The target was a bacterial transglycosylase SLT domain-containing protein.

Target sequence: MGLCQFMPGTWDQIAGELDFPANASAFAPELSIEAAAYYMGRLRAQWSAPRPETDRHSLALASYNGGLGNILAAQAKCQGANGYEQIITCLPQVTGAHSRETINYVDHVWRYFKIMLLGD

Starting minibinder: MTKEKLDELLKALVEAAKEAAKSNSREEMEEIFREIIKEFFPNVSDENASILAKYFGPSIVAALAQ

Backbone model:
Amino acid sequence: MGLCQFMPGTWDQIAGELDFPANASAFAPELSIEAAAYYMGRLRAQWSAPRPETDRHSLALASYNGGLGNILAAQAKCQGANGYEQIITCLPQVTGAHSRETINYVDHVWRYFKIMLLGD
Amino acid sequence: MTKEKLDELLKALVEAAKEAAKSNSREEMEEIFREIIKEFFPNVSDENASILAKYFGPSIVAALAQ
Repeated sequence: MGLCQFMPGTWDQIAGELDFPANASAFAPELSIEAAAYYMGRLRAQWSAPRPETDRHSLALASYNGGLGNILAAQAKCQGANGYEQIITCLPQVTGAHSRETINYVDHVWRYFKIMLLGD
Repeated sequence: MTKEKLDELLKALVEAAKEAAKSNSREEMEEIFREIIKEFFPNVSDENASILAKYFGPSIVAALAQ
């Protein structure tokens, strides 16, 4: 499931917090979804300032893929911008070429959500 | 279709989580989310609604519990 990509080591931390066996995701997809969702909740909580919910979720997704510290640094380079579209314009100054992977990841997840929601 | 409708869906899920987090089990919360998802997007499949509810439940509830 494309929603369940973890950075190295993050699965072990989340699985431990939820009392899962390490590396259980391959054999229990529901646990992988739950772990990813739990981590996204922690990331969403970091983006607590008032903003549209789509921006909050996009910033959490960018943090999931690119690292929370890097997205916070991008926000600082964009003078504390509050919206995802504004913040992400400064991410190349922080992560260079990896910024394209992060931006594409967020775009891909939103496209996947829309496909799932629209049916057919 | 659209960013605005997705934003309204997410707002509805957040409000439901605030009310339900006090007394509902995870399974009950997922059912509430599934119903809200189907209300906003009536053509969503049962399978996709369930997957999205399993994803958005902890994503939203964990943030509120912090």

All structures and shifts in binding described here came from computation, not from measurement.

The first variant combined K11R and V44T, and predicted affinity stayed about level. In the binder's first helix, R11 rested against the target's E53, which K11 had only grazed. In a binder loop, T44 kept valine's contact with target L117 and added a hydrogen bond to the backbone of M116. These extra contacts brought no evident benefit, so the starting sequence remained the working design.

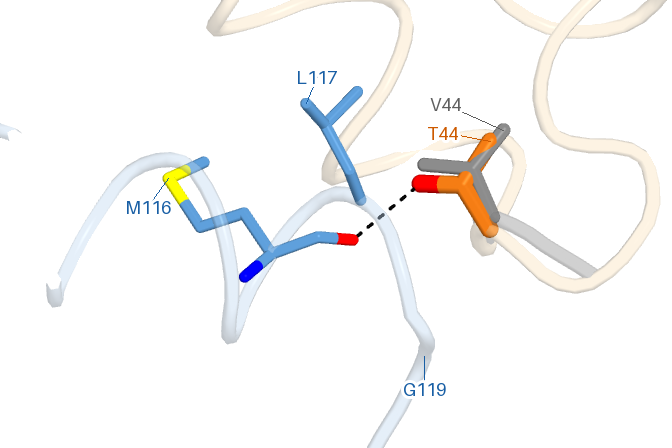
V44T beside target M116, L117 and G119, with the old side chain in gray, the new one in orange and target residues in blue. Throughout, dashed lines are the polar contacts of just the one model drawn; the discussion ignores those that don't recur across predictions.

With D7T and F41L, predicted affinity fell sharply. The binder's D7, in the first helix, had hydrogen-bonded to the backbone of target E53 and T54, while its loop residue F41 had leaned on target L117. The variant could not be placed reliably on the target. Losing the carboxylate, the aromatic ring or both may have loosened the fit.

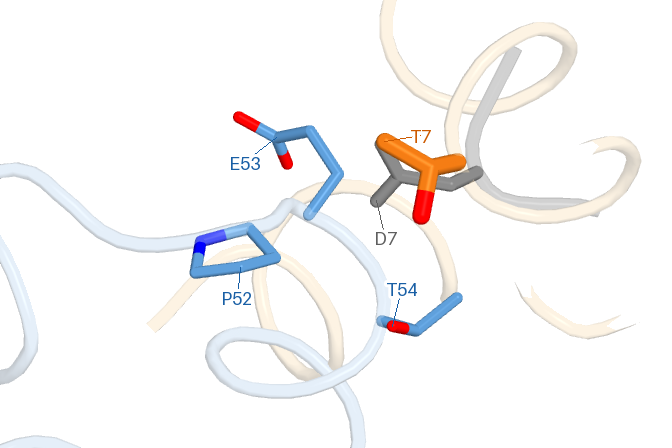
D7T near target P52, E53 and T54, with the variant laid onto the earlier design's pose.

L6A, L10M, R26M and F41L together came out far behind in the prediction, again without a trustworthy binding orientation. The binder's L6 had lain against target W110 and K114, and its L10 against E53 and T54. Its R26, in the second helix, had formed a salt bridge with target E34 that methionine could not supply. Too much changed to blame any one substitution.

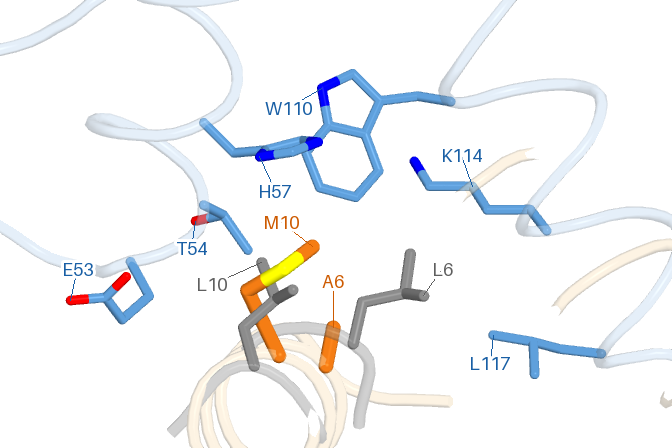
L10M and L6A with target E53, T54, H57, W110, K114 and L117.

Pairing L6M with S59T raised predicted affinity. The binder's M6 kept the contact with target W110 and reached T54 and L117 in place of K114, perhaps because a flexible, unbranched chain suited that largely nonpolar surface. In the binder's third helix, T59 retained a hydrogen bond to the backbone of target A37, as serine had, and also nestled against A37, M40 and R44. Both substitutions entered the working design.

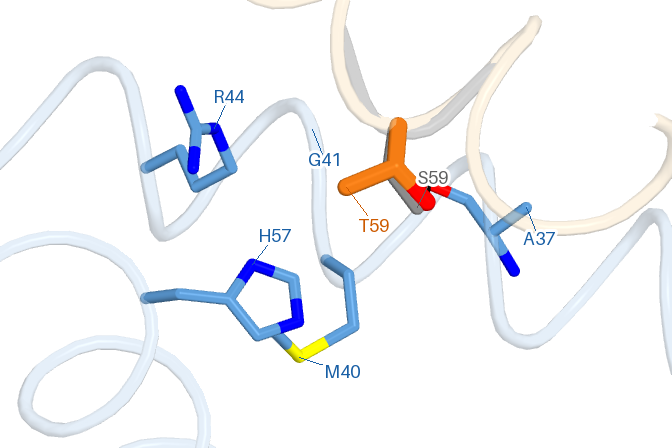
S59T among target A37, M40, G41, R44 and H57.

Predicted affinity dropped steeply with K54R and F56Y, both in the third helix. The binder's K54 had rested on target I33, whereas arginine only brushed E30. Y56 met the same target residues as phenylalanine, H57 and F113. Its hydroxyl may have been costly to bury, but the contacts did not clearly explain so large a loss.

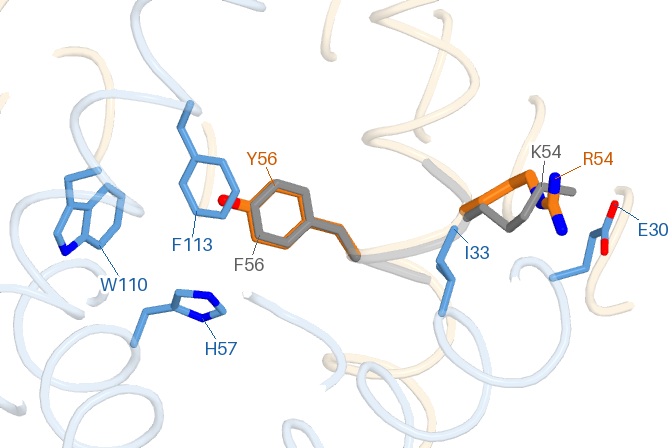
F56Y and K54R with target E30, I33, H57, W110 and F113.

A variant carrying L10A, F41Y, I51V and A62S finished well behind in the prediction. The binder's A10 still touched target E53 but no longer T54. Its Y41 stayed on L117 and L118, and its V51 on M116. Near the end of the third helix, S62 gained a hydrogen bond to the backbone of target Y38. Trimming nonpolar side chains at binder positions 10 and 51 plausibly cost more than that bond returned.

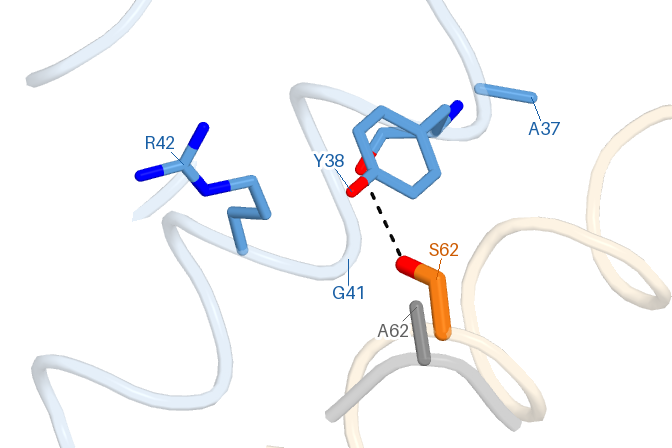
A62S beside target A37, Y38, G41 and R42.

K11E with T59S left predicted affinity essentially unchanged, and neither was kept. The binder's E11, like lysine, scarcely met target E53. Its S59 gave up threonine's packing but made backbone hydrogen bonds with target A37 and R44. Since serine could return without evident cost, the earlier gain may have owed more to L6M.

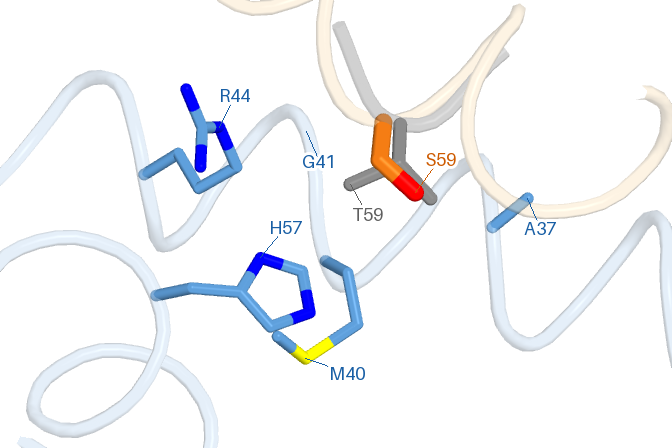
T59S among target A37, M40, G41, R44 and H57.

F56L and A62S came out ahead in the prediction and were both carried forward. The binder's L56 only skimmed target H57, where phenylalanine had pressed on H57 and F113. Its S62 settled against target Y38, whereas alanine had merely grazed G41. Elsewhere, binder V14 met target E53, and binder K54 formed a salt bridge with E30. The smaller residue at 56 may have let the helices reseat, though neither substitution was tested alone.

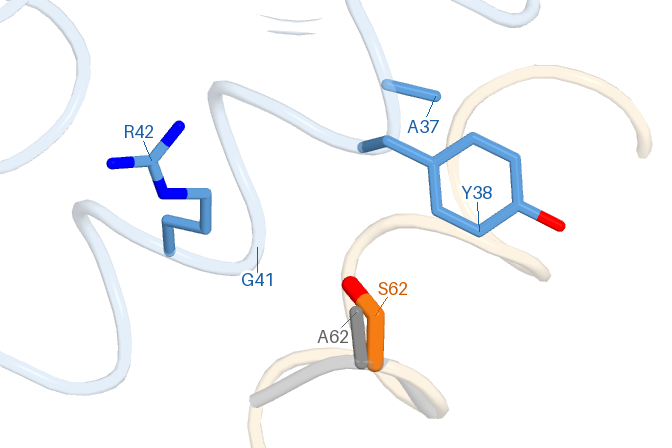
A62S against target A37, Y38, G41 and R42.

Next came K3M, I32V, E47R and P58I, and predicted affinity rose. Near the binder's N-terminus, M3 gave up lysine's salt bridge with target D55, kept T54 and added W110. In the third helix, I58 covered target A37 and Y38 as proline had and extended to E34. Neither binder position 32 nor 47 touched the target consistently, before or after. Broader nonpolar contact was a plausible cause, as was removing a proline from a helix. All four joined the working design.

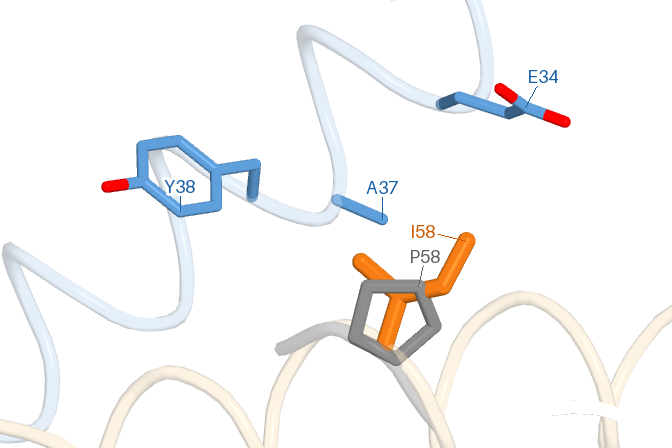
P58I against target E34, A37 and Y38.

M1Y with Y55D sent predicted affinity far down. The binder's Y55 had sat among target L3, A37, H57 and F113, hydrogen-bonding to H57, and aspartate held none of these contacts. Y1 likewise lost methionine's contact with target K114. Replacing a large ring with a short, charged group in a mostly hydrophobic pocket was probably the greater injury.

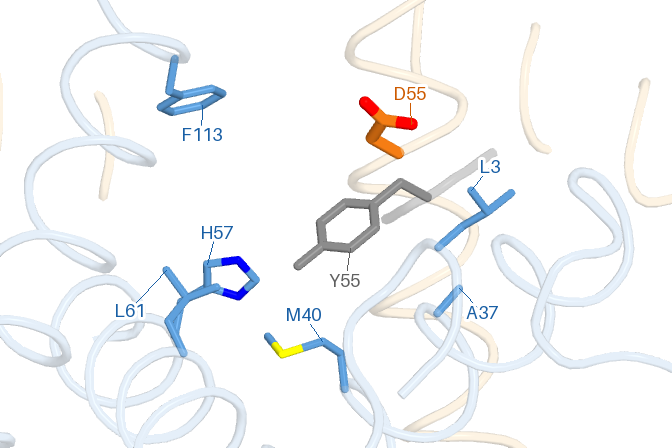
Y55D with target L3, A37, M40, H57, L61 and F113.

The variant with L10V and Y55T came out behind in the prediction. The binder's V10 kept target E53 but lost T54, as alanine had. Its T55 made only glancing contact with target I33 and A37. An uncharged replacement thus also left tyrosine's pocket unfilled, suggesting that the ring's size and reach mattered.

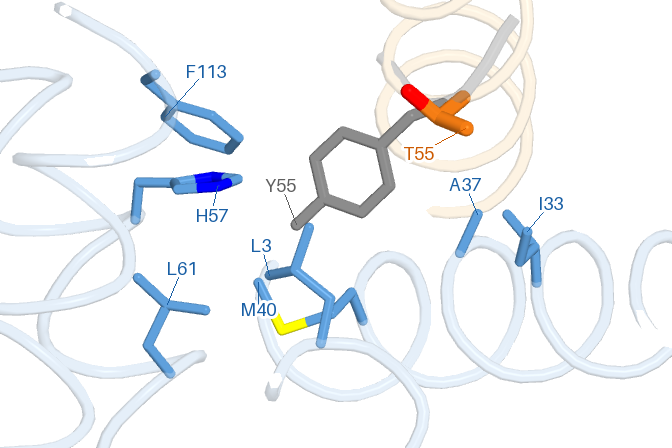
Y55T with target L3, I33, A37, M40, H57, L61 and F113.

For L10H and V14K, the fall in predicted affinity was large. No dependable arrangement of the complex emerged, so the new contacts could not be read. The binder's L10 had lain on target E53 and T54, with its V14 a helical turn away, just brushing R44 and E53. Polar groups may have suited this face poorly, and lysine could have been repelled by the target's R44.

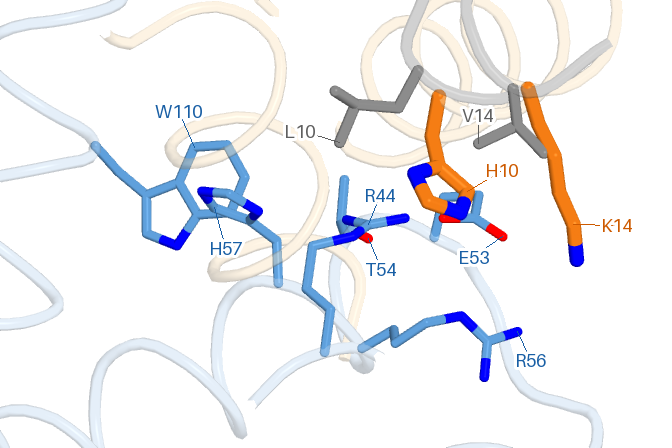
L10H and V14K near target R44, E53, T54, R56, H57 and W110, with the variant laid onto the earlier design's pose.

Combining M6I, F41M, I58V and T59K lowered predicted affinity greatly. The binder's I6 kept target W110 but traded F113 and L117 for T54 and K114. Its M41 stayed on L117, while its V58 no longer reached E34. K59 lost threonine's bond to the target's A37 backbone and hydrogen-bonded to H57, which binder Y55 ceased to do. It also put a positive charge beside target R44, a likely penalty among several.

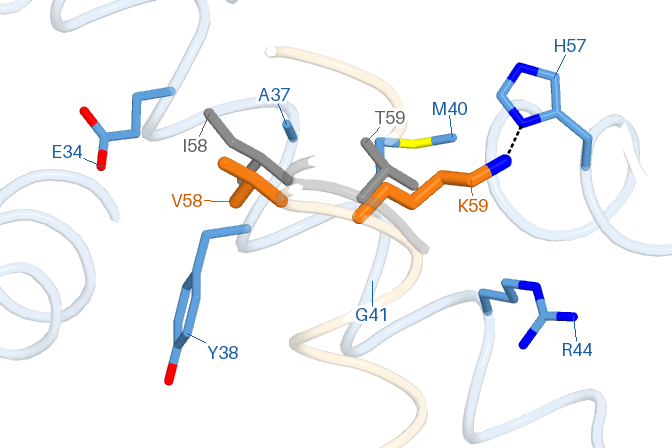
T59K and I58V with target E34, A37, Y38, M40, G41, R44 and H57.

Predicted affinity fell with N48T and L52S in the third helix. The binder's T48 still touched target M116 but lacked asparagine's hydrogen bond to its backbone. Its L52 had covered target F113, M116 and L117, a greasy patch that serine hardly reached, and neighboring I51 also came off M116. Either loss could have contributed.

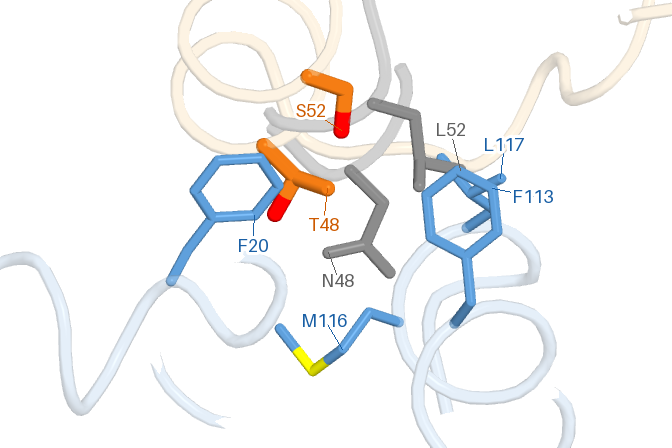
L52S and N48T with target F20, F113, M116 and L117.

E19K and A63S made no appreciable difference in the prediction and were not adopted. Binder position 19 had no lasting target contact with either charge, and S63 sat on target G41 as alanine had. The hydrogen bond from binder Y55 to target H57 disappeared, hinting that it mattered less than the ring's packing.

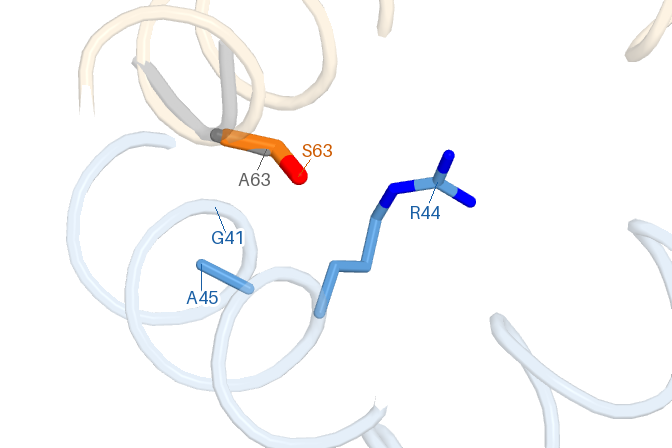
A63S beside target G41, R44 and A45.

A variant with M3R, N43G, T59S and A63S trailed in the prediction. The binder's R3 hydrogen-bonded to target T54 and formed a salt bridge with D55, but left W110. Its loop position 43 stayed at the fringe of target L117, L118 and G119. S59 kept the bond to target A37 without packing on M40 and R44, and S63 stayed on G41. Both serines had been tolerated in other variants, so suspicion fell on the lost W110 contact or a loop loosened by glycine.

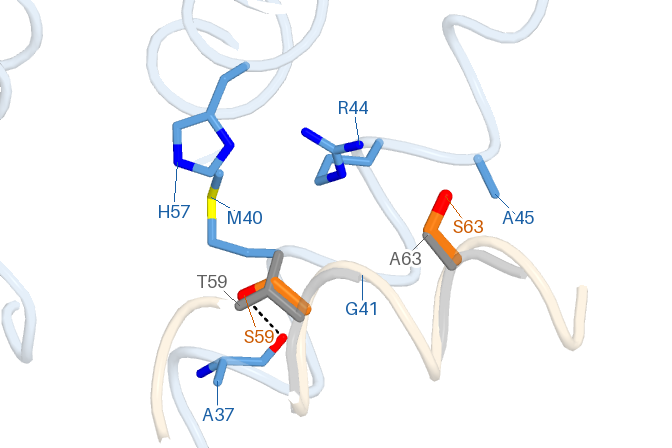
T59S and A63S with target A37, M40, G41, R44, A45 and H57.

The best design overall carried K3M, L6M, I32V, E47R, F56L, P58I, S59T and A62S. It came out far ahead of the start in the prediction, with a confidently modelled interface.

Final sequence: MTMEKMDELLKALVEAAKEAAKSNSREEMEEVFREIIKEFFPNVSDRNASILAKYLGITIVSALAQ

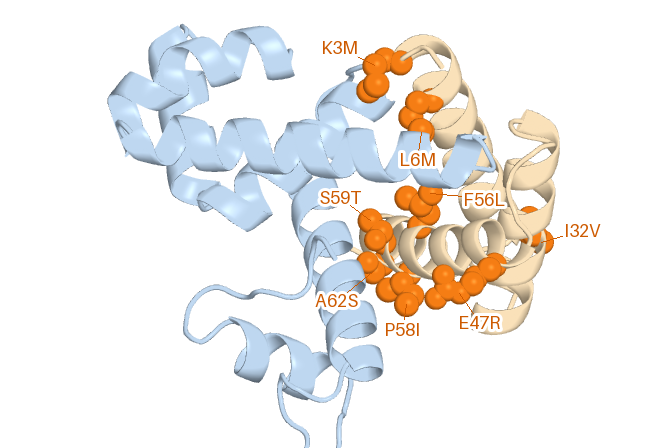
The whole final complex, with the target in pale blue, the binder in pale orange and side chains that differ from the start as orange spheres.

Because substitutions always came in groups, the lessons for single positions remained inferences. The predictions favored nonpolar cover over the target's W110, F113, M116 and L117, supplied by methionines at binder positions 3 and 6, F41, I51 and L52. They also favored binder Y55 in the pocket by target L3, A37, H57 and F113, binder L10 on target E53 and T54, and binder I58 across target E34, A37 and Y38. Small residues suited binder positions 59, 62 and 63, and leucine served at 56. The preferred polar anchors were binder D7 on the target's E53 and T54 backbone, binder N48 on that of M116, and binder T59 or S59 on that of A37, with binder R26 and K54 pairing with target E34.

The predictions went against variants that shrank or added polarity to binder L10, L52 or Y55, replaced binder F41, or set a lysine near the target's R44. Extra hydrogen bonds and salt bridges did not by themselves make up for lost nonpolar packing.